Scientist: The surface this nanobody covers on bacterial phosphoribosyl-AMP cyclohydrolase takes in the end of a helix, the loop after it and the neighbouring strands.

The target sequence is: MSKLNYNDKGLIPAIIQDIDTGEVLMLGYMNKESLRLTLSTGDAWFFSRSRQELWHKGETSGNFIKVVEIRKDCEDNSLLVKARPMGPVCHTGNRNCFFQTLDGDD

The starting binder is: QLQLVESGGGLVQAGGSLRLSCTASGSTYWMGWFRQGPGKEREFVASIFWRSGSTYYADSVKGRFTISRDNAKNTLYLQMNSLKSEDTAVYYCAANTLEEIGTGSDHWGKGTRVTVSS

A model of the two together, with the target as the first chain:
């Protein structure tokens, strides 16, 4: 496997970026197995920290994230996944999961 | 509808070589080879990301198999060297497309049989 620095929980953060628009769609976490599944299927697979299980993004909704290219940062601490989403990325129906501002609701 | 047609399977002696081909009828962004041996589950062999050319291999075939593509012919290859009896299987081409909406992404060929005699 390529050299990657997984954190203390065996996870590496992955930024999902729309390859066509450059929009940042979400941040998820991968372990070695979800990365293996991503590389062997071409669909984004994550590790769900809340459920402690593998997560095939889009399996229920059909809104898969089709992976076009994966880059790693210069310190091997994170991944940039350039992808084409097949629909809204966020479970809320929004295109991305970053639709709220930090200071928007006092 | 994406069509995948494999070819190049056959009978080969252990230690020999064989090259498989898979021609796609349309654009793909990810393609791969899978195989299913007698009485076994289908398993991943190798994959390639179309635009970057980045490849990934199952541990069992690293160093012996090489996946590649010809963009002009829309064709995927699997060069299989140092073949072992354990490589005997039906080999399937698989692909994902960027044009498919709302479903799982896998398209599969009908397979090509490889038999490695000892």
């Amino acid at each position: 496997m390529s050299k990657l620095n997984y954190n203390d929980k065996g996870l590496i953060p992955a930024i999902i970026q729309d390859i066509d628009t450059g929009e940042v769609l979400m941040l998820g976490y991968m372990n070695k197995e979800s990365l293996r599944l991503t590389l062997s299927t071409g669909d984004a697979w994550f590790f769900s920290r809340s459920r402690q299980e593998l997560w095939h993004k889009g399996e229920t909704s059909g809104n898969f994230i089709k992976v076009v290219e994966i880059r790693k940062d210069c310190e091997d601490n994170s991944l940039l996944v350039k992808a084409r989403p097949m629909g809204p990325v966020c479970h809320t129906g929004n295109r991305n999961c970053f639709f709220q501002t930090l200071d928007g609701d006092d | 509808q994406l069509q995948l047609v494999e070819s190049g399977g056959g009978l080969v002696q252990a230690g020999g070589s064989l090259r498989l081909s898979c021609t796609a009828s349309g654009s793909t962004y990810w393609m791969g080879w899978f195989r299913q041996g007698p009485g076994k589950e289908r398993e991943f062999v190798a994959s390639i990301f179309w635009r970057s050319g980045s490849t990934y291999y199952a541990d069992s075939v690293k160093g012996r198999f090489t996946i590649s593509r010809d963009n002009a012919k829309n064709t995927l290859y699997l060069q299989m060297n140092s073949l072992k009896s354990e490589d005997t299987a039906v080999y399937y081409c698989a692909a994902n497309t960027l044009e498919e909406i709302g479903t799982g992404s896998d398209h599969w060929g009908k397979g090509t049989r490889v038999t490695v005699s000892s």

How do the two meet?

Colleague: Every structure and outcome here is a computed prediction, untested by experiment. Numbering runs sequentially along each chain, without an antibody scheme. The binder's Trp30, Phe44, Ser47, Tyr56 and Asn96 gather around the target's helix end, Leu39 to Thr41. Its Tyr29, Phe49, Arg51 and Leu98 face the strands, around target Val67, Val68 and Arg84.

Scientist: What does the substitution S105Q do to the binder?

Colleague: It outperforms the start in silico and becomes the current lead. Serine and glutamine both only graze target Lys66, and binder Arg51 stops resting against target Val68, so the contacts don't explain the gain.

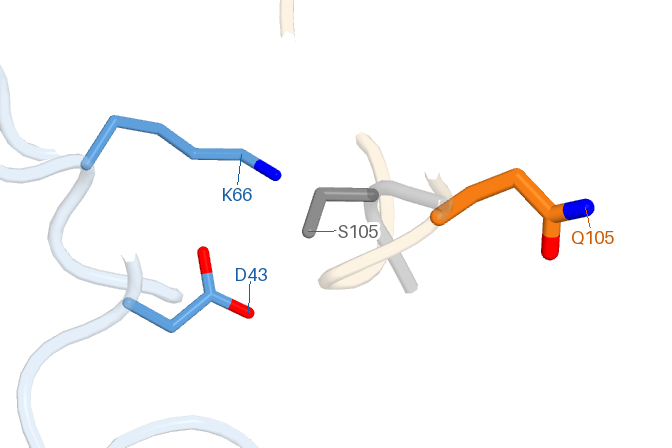
S105Q near target Asp43 and Lys66, with the old side chain gray, the new one orange and target residues blue. Each close-up shows one of several predicted models, with close polar atoms joined by dashes; only those that persist from model to model count as bonds in the text.

Scientist: And L98D on top of that?

Colleague: Computed binding goes down sharply. Leu98 lies against target Val68 and Arg84, whereas aspartate only brushes Lys66 and Met86, although binder Arg51 regains its contact with Val68. An acid might seem a natural partner for arginine, but this spot probably rewards nonpolar contact more.

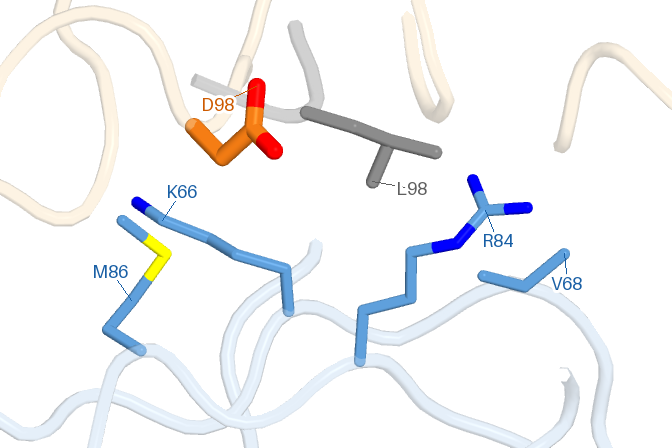
L98D with target Lys66, Val68, Arg84 and Met86.

Scientist: How does W30L fare?

Colleague: It is far inferior to the current lead by the score. Trp30 hydrogen-bonds to the backbone of target Leu39 and covers Ser40, Thr41 and Gly42. With leucine, which has neither the broad ring nor its NH donor, the binder cannot be placed reliably.

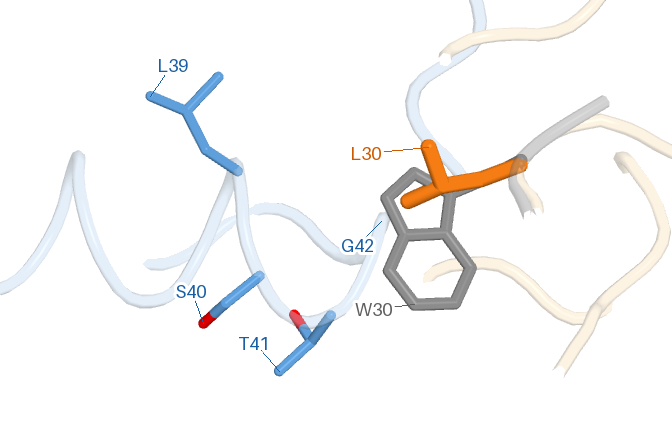
W30L laid onto the earlier pose, with target Leu39 to Gly42.

Scientist: What about S47D?

Colleague: That design underperforms badly in silico. Ser47 also hydrogen-bonds to the backbone of target Leu39, and no dependable complex emerges with aspartate. The end of a helix exposes carbonyl oxygens, which would likely repel a carboxylate.

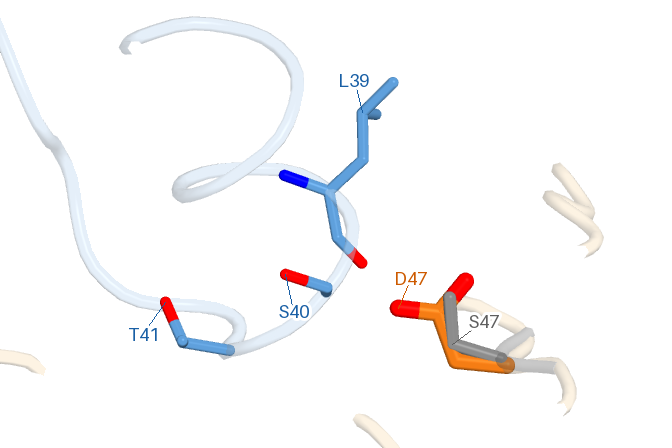
S47D laid onto the earlier pose, with target Leu39, Ser40 and Thr41.

Scientist: Suppose G104E and D106E come together?

Colleague: Computed binding falls steeply. In the current lead, Gly104 skims target Asp43, Phe64 and Lys66, and Asp106 skims Thr41. The double variant's placement is uncertain. Glutamate at 104 might crowd the interface or repel Asp43, but neither substitution can be blamed alone.

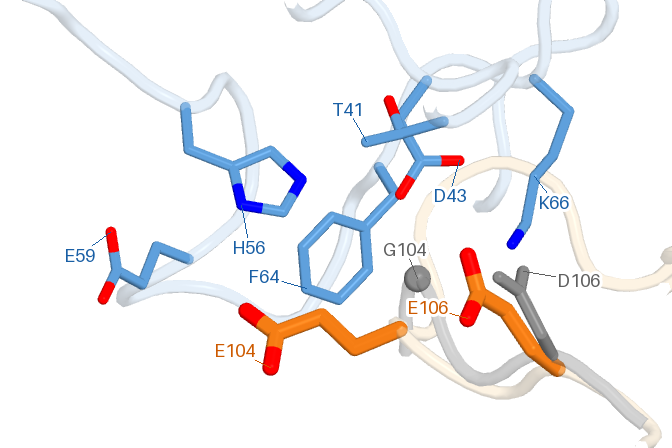
G104E and D106E laid onto the earlier pose, near target Thr41, Asp43, Phe64 and Lys66.

Scientist: What happens with L98K?

Colleague: By the score, it is far inferior. Leucine's fit against target Val68 and Arg84 gives way to an unsettled complex. Lysine may be repelled by Arg84, but since aspartate also does poorly, the simpler inference is that either charge is a poor replacement for leucine.

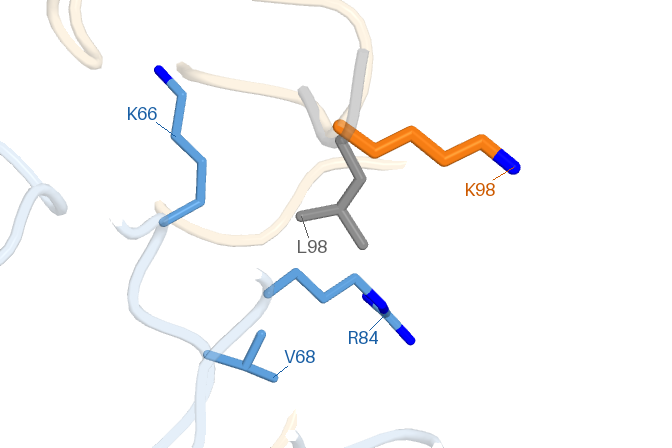
L98K with target Lys66, Val68 and Arg84.

Scientist: And W30R?

Colleague: It underperforms by a wide margin in silico. No trustworthy arrangement replaces tryptophan's contacts with target Leu39 to Gly42. Arginine can donate hydrogen bonds and leucine is hydrophobic, so the two results suggest that this site prefers both properties in one rigid ring system.

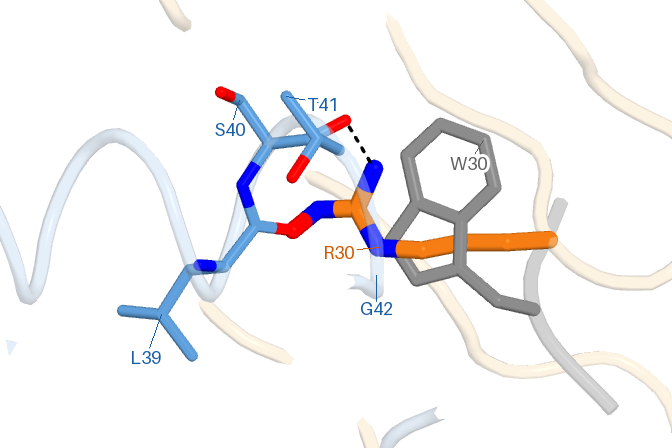
W30R with target Leu39, Ser40, Thr41 and Gly42.

Scientist: What does D106G do?

Colleague: Computed binding goes down a long way. Asp106 has only a glancing contact with target Thr41, yet with glycine the binder has no clear position. The contacts don't account for that; perhaps glycine leaves the binder's loop too flexible.

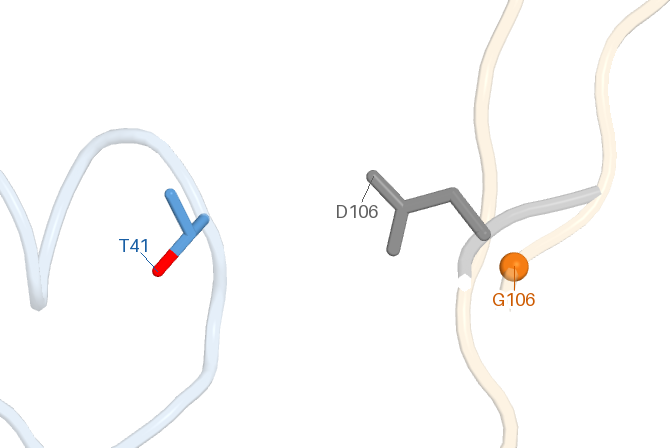
D106G laid onto the earlier pose, beside target Thr41.

Scientist: How about R51Q?

Colleague: This design is superior by the score, so the current lead now carries S105Q and R51Q. Arg51 lightly touches target Ile19, Val68 and Glu69, while glutamine just reaches Val68. In the starting complex Arg51 sits near target Arg84, so removing its positive charge may ease repulsion.

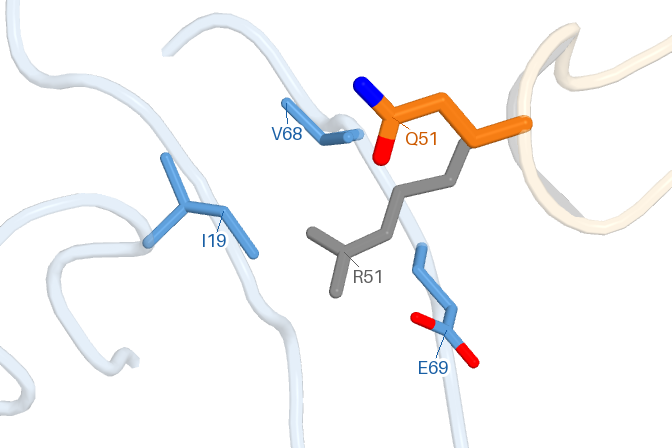
R51Q with target Ile19, Val68 and Glu69.

Scientist: What comes of N96D?

Colleague: It underperforms heavily in silico. Asn96 hydrogen-bonds to the backbone of target Thr41, and the aspartate variant has no reliable docking position. The two side chains are nearly the same shape, which points to the lost amide donor or the added charge.

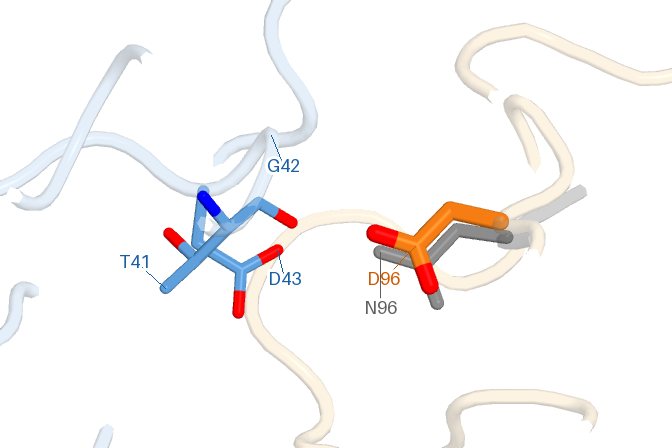
N96D laid onto the earlier pose, with target Thr41, Gly42 and Asp43.

Scientist: And F49I?

Colleague: Computed binding drops greatly. Phe49 sits on a hydrophobic patch formed by target Leu39, Val67, Val68 and Ile70. With isoleucine the complex is poorly defined, probably because a shorter, branched side chain cannot bridge helix and strand as the ring does.

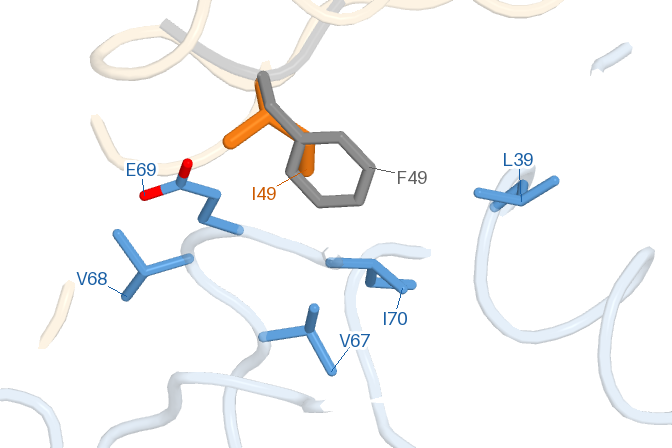
F49I laid onto the earlier pose, with target Leu39 and Val67 to Ile70.

Scientist: Where does G102V come out?

Colleague: Far inferior to the current lead by the score. Gly102 grazes target Gly62 and Phe64, and valine grazes Asp43, Phe64 and Lys66. Such faint contacts explain little, though valine may restrict a loop shape that glycine allows.

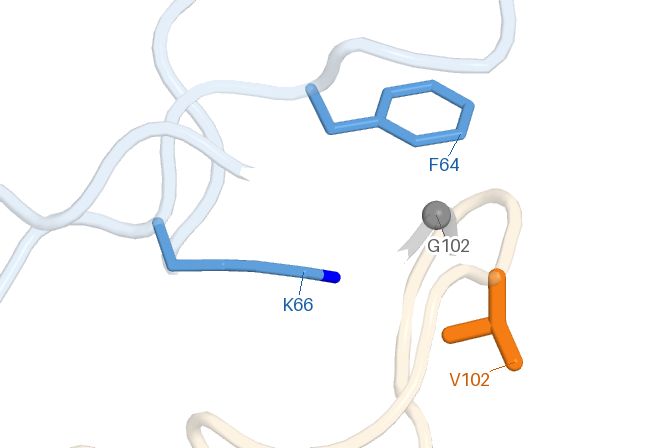
G102V with the old binder laid onto the new pose, near target Phe64 and Lys66.

Scientist: What about Q105S, which restores the starting residue?

Colleague: Computed binding goes down markedly. In the current lead, Gln105 hydrogen-bonds to the backbone of target Ser40, whereas serine keeps no consistent contact and is presumably too short. That bond is absent when glutamine first comes in, so a residue's role can vary with the rest of the design.

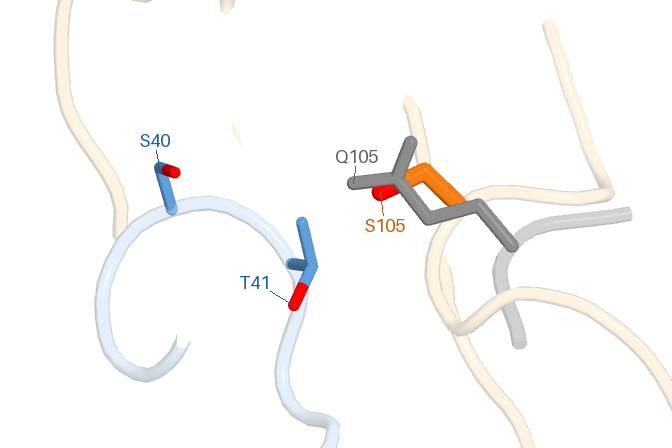
Q105S with target Ser40 and Thr41.

Scientist: How do G102L and T103R do as a pair?

Colleague: They underperform in silico. Both positions start with only faint contacts. Leu102 then makes a backbone hydrogen bond to target Lys66, and Arg103 leans on target Phe64. Binder Ile101 also settles against target Met86, while binder Leu98 loses its packing with Lys66. The added contacts don't explain the decline, and the two substitutions can't be separated.

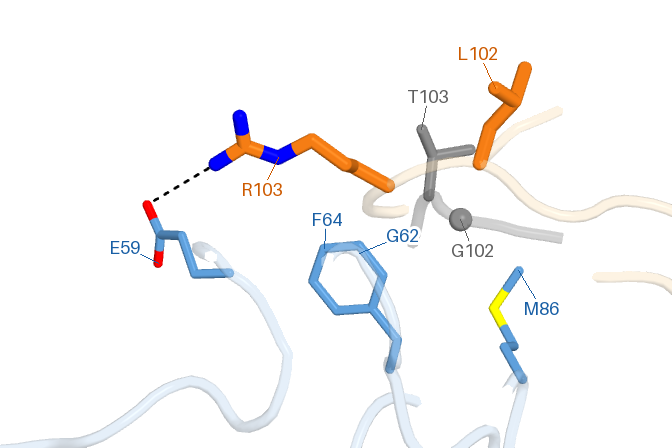
G102L and T103R with target Glu59, Gly62, Phe64 and Met86.

Scientist: And Y29V with I101G?

Colleague: Computed binding goes up, and both join the current lead. Tyr29 spreads across target Lys66, Val67 and Val68, while valine keeps only Val68, a suitable nonpolar partner. Position 101 just brushes target Met86 either way, and binder Leu98 stops packing against Lys66. The gain isn't evident from these contacts, and it could come from either substitution or both.

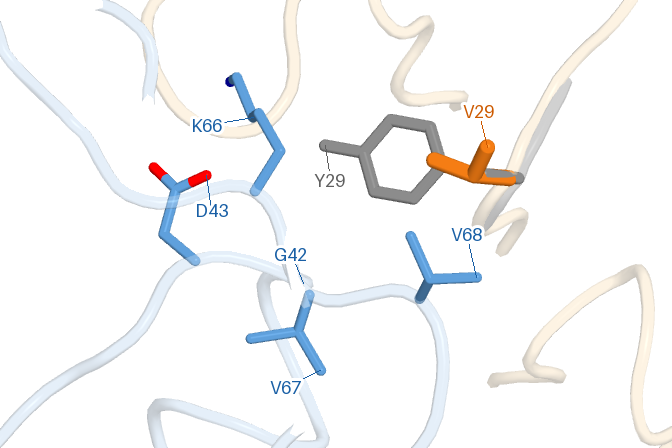
Y29V with target Gly42, Asp43 and Lys66 to Val68.

Scientist: What do F49V and L98M give?

Colleague: A design that is much inferior by the score. In the current lead, Phe49 covers the target's hydrophobic patch, and Leu98 rests against target Arg84 and makes a backbone hydrogen bond to it. The variant can't be positioned with confidence. Losing the ring is a plausible cause, given F49I, but methionine may contribute.

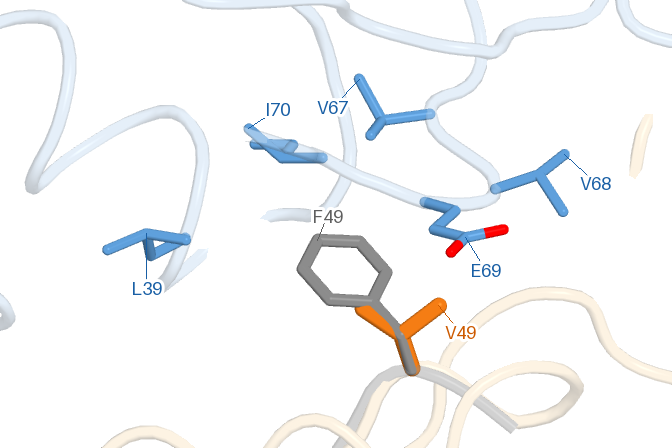
F49V laid onto the earlier pose, with target Leu39 and Val67 to Ile70.

Scientist: How about L98P with G102L?

Colleague: In silico, that pair underperforms severely. Pro98 still lies against target Arg84 but loses the backbone hydrogen bond, possibly because proline has no backbone NH. Gly102's light contacts with target Lys66, Phe64 and Met86 give way to nothing lasting, and binder Tyr56 no longer rests on target Met1. Either substitution could be responsible.

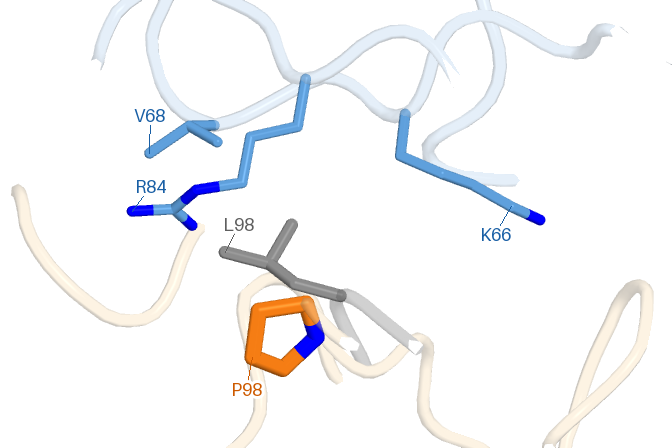
L98P with target Lys66, Val68 and Arg84.

Scientist: What is the effect of S47R?

Colleague: Computed binding goes far down. Serine's hydrogen bond to the backbone of target Leu39 is replaced by an ill-defined complex. As both aspartate and arginine fare poorly, this position probably has room only for something small and uncharged.

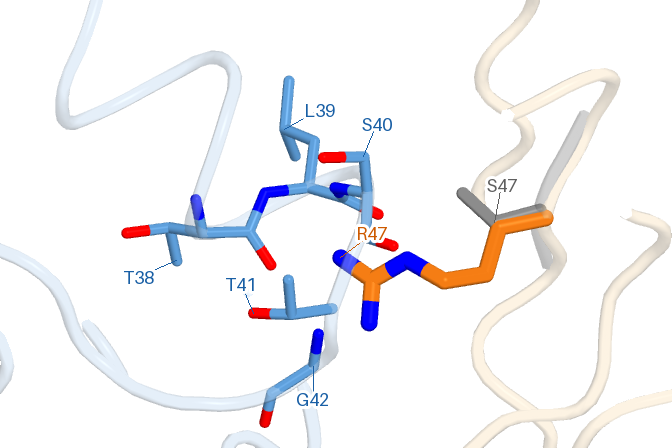
S47R laid onto the earlier pose, with target Thr38 to Gly42.

Scientist: And F49W?

Colleague: It is greatly inferior by the score. Phenylalanine fits against target Leu39, Val67, Val68 and Ile70, but tryptophan yields no convincing placement. With the smaller replacements also doing poorly, the patch seems to select for size and shape as well as hydrophobicity.

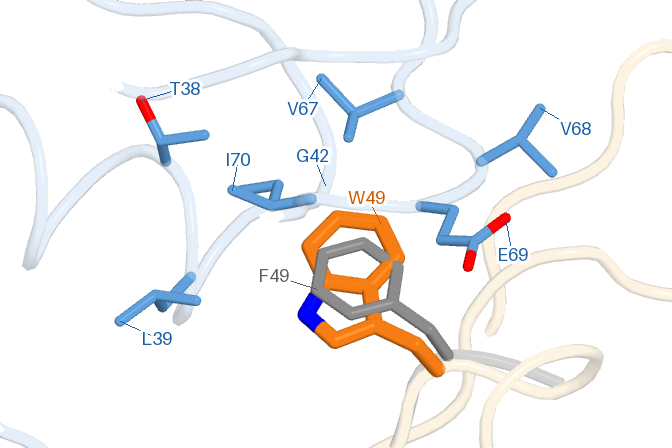
F49W with target Leu39, Gly42 and Val67 to Ile70.

Scientist: Which design is best overall?

Colleague: The one carrying Y29V, R51Q, I101G and S105Q. It far outperforms the start in silico, and its interface is predicted with moderate confidence.

Its sequence is: QLQLVESGGGLVQAGGSLRLSCTASGSTVWMGWFRQGPGKEREFVASIFWQSGSTYYADSVKGRFTISRDNAKNTLYLQMNSLKSEDTAVYYCAANTLEEGGTGQDHWGKGTRVTVSS

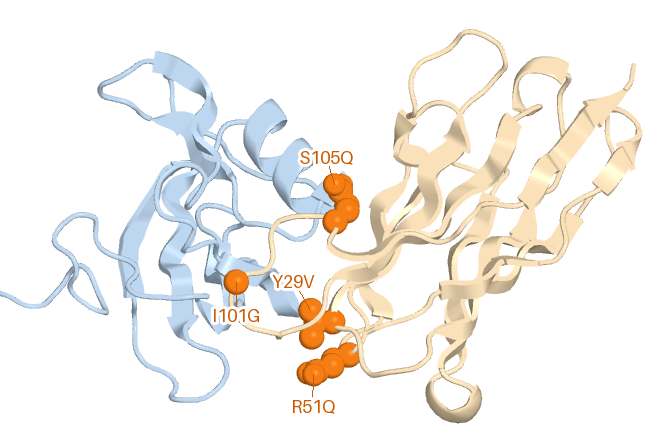
The whole final complex, with the target pale blue, the binder pale orange and side chains that differ from the start as orange spheres.

Scientist: So what does this target want from a binder?

Colleague: The predictions favor neutral hydrogen-bonding side chains around the backbone at the target's helix end: binder Trp30 and Ser47 for Leu39, Gln105 for Ser40, and Asn96 for Thr41. They also favor phenylalanine at binder position 49 on the hydrophobic patch, and leucine at 98 against target Arg84. The binder's aromatic Phe44 and Tyr56 cover the helix too, though no substitution tests them.

Along the strands, the preferred binder has neutral Gln51, and Val29 together with Gly101. Its long loop keeps Gly102, Thr103 against target Phe64, Gly104 with a backbone hydrogen bond to target Asp43, and Asp106 in a salt bridge with target Lys66.

For predicted binding, the things to avoid in the binder are charges at 30, 47, 96 and 98, a smaller or larger side chain at 49, shorter ones at 30, 105 and 106, and added bulk at 102.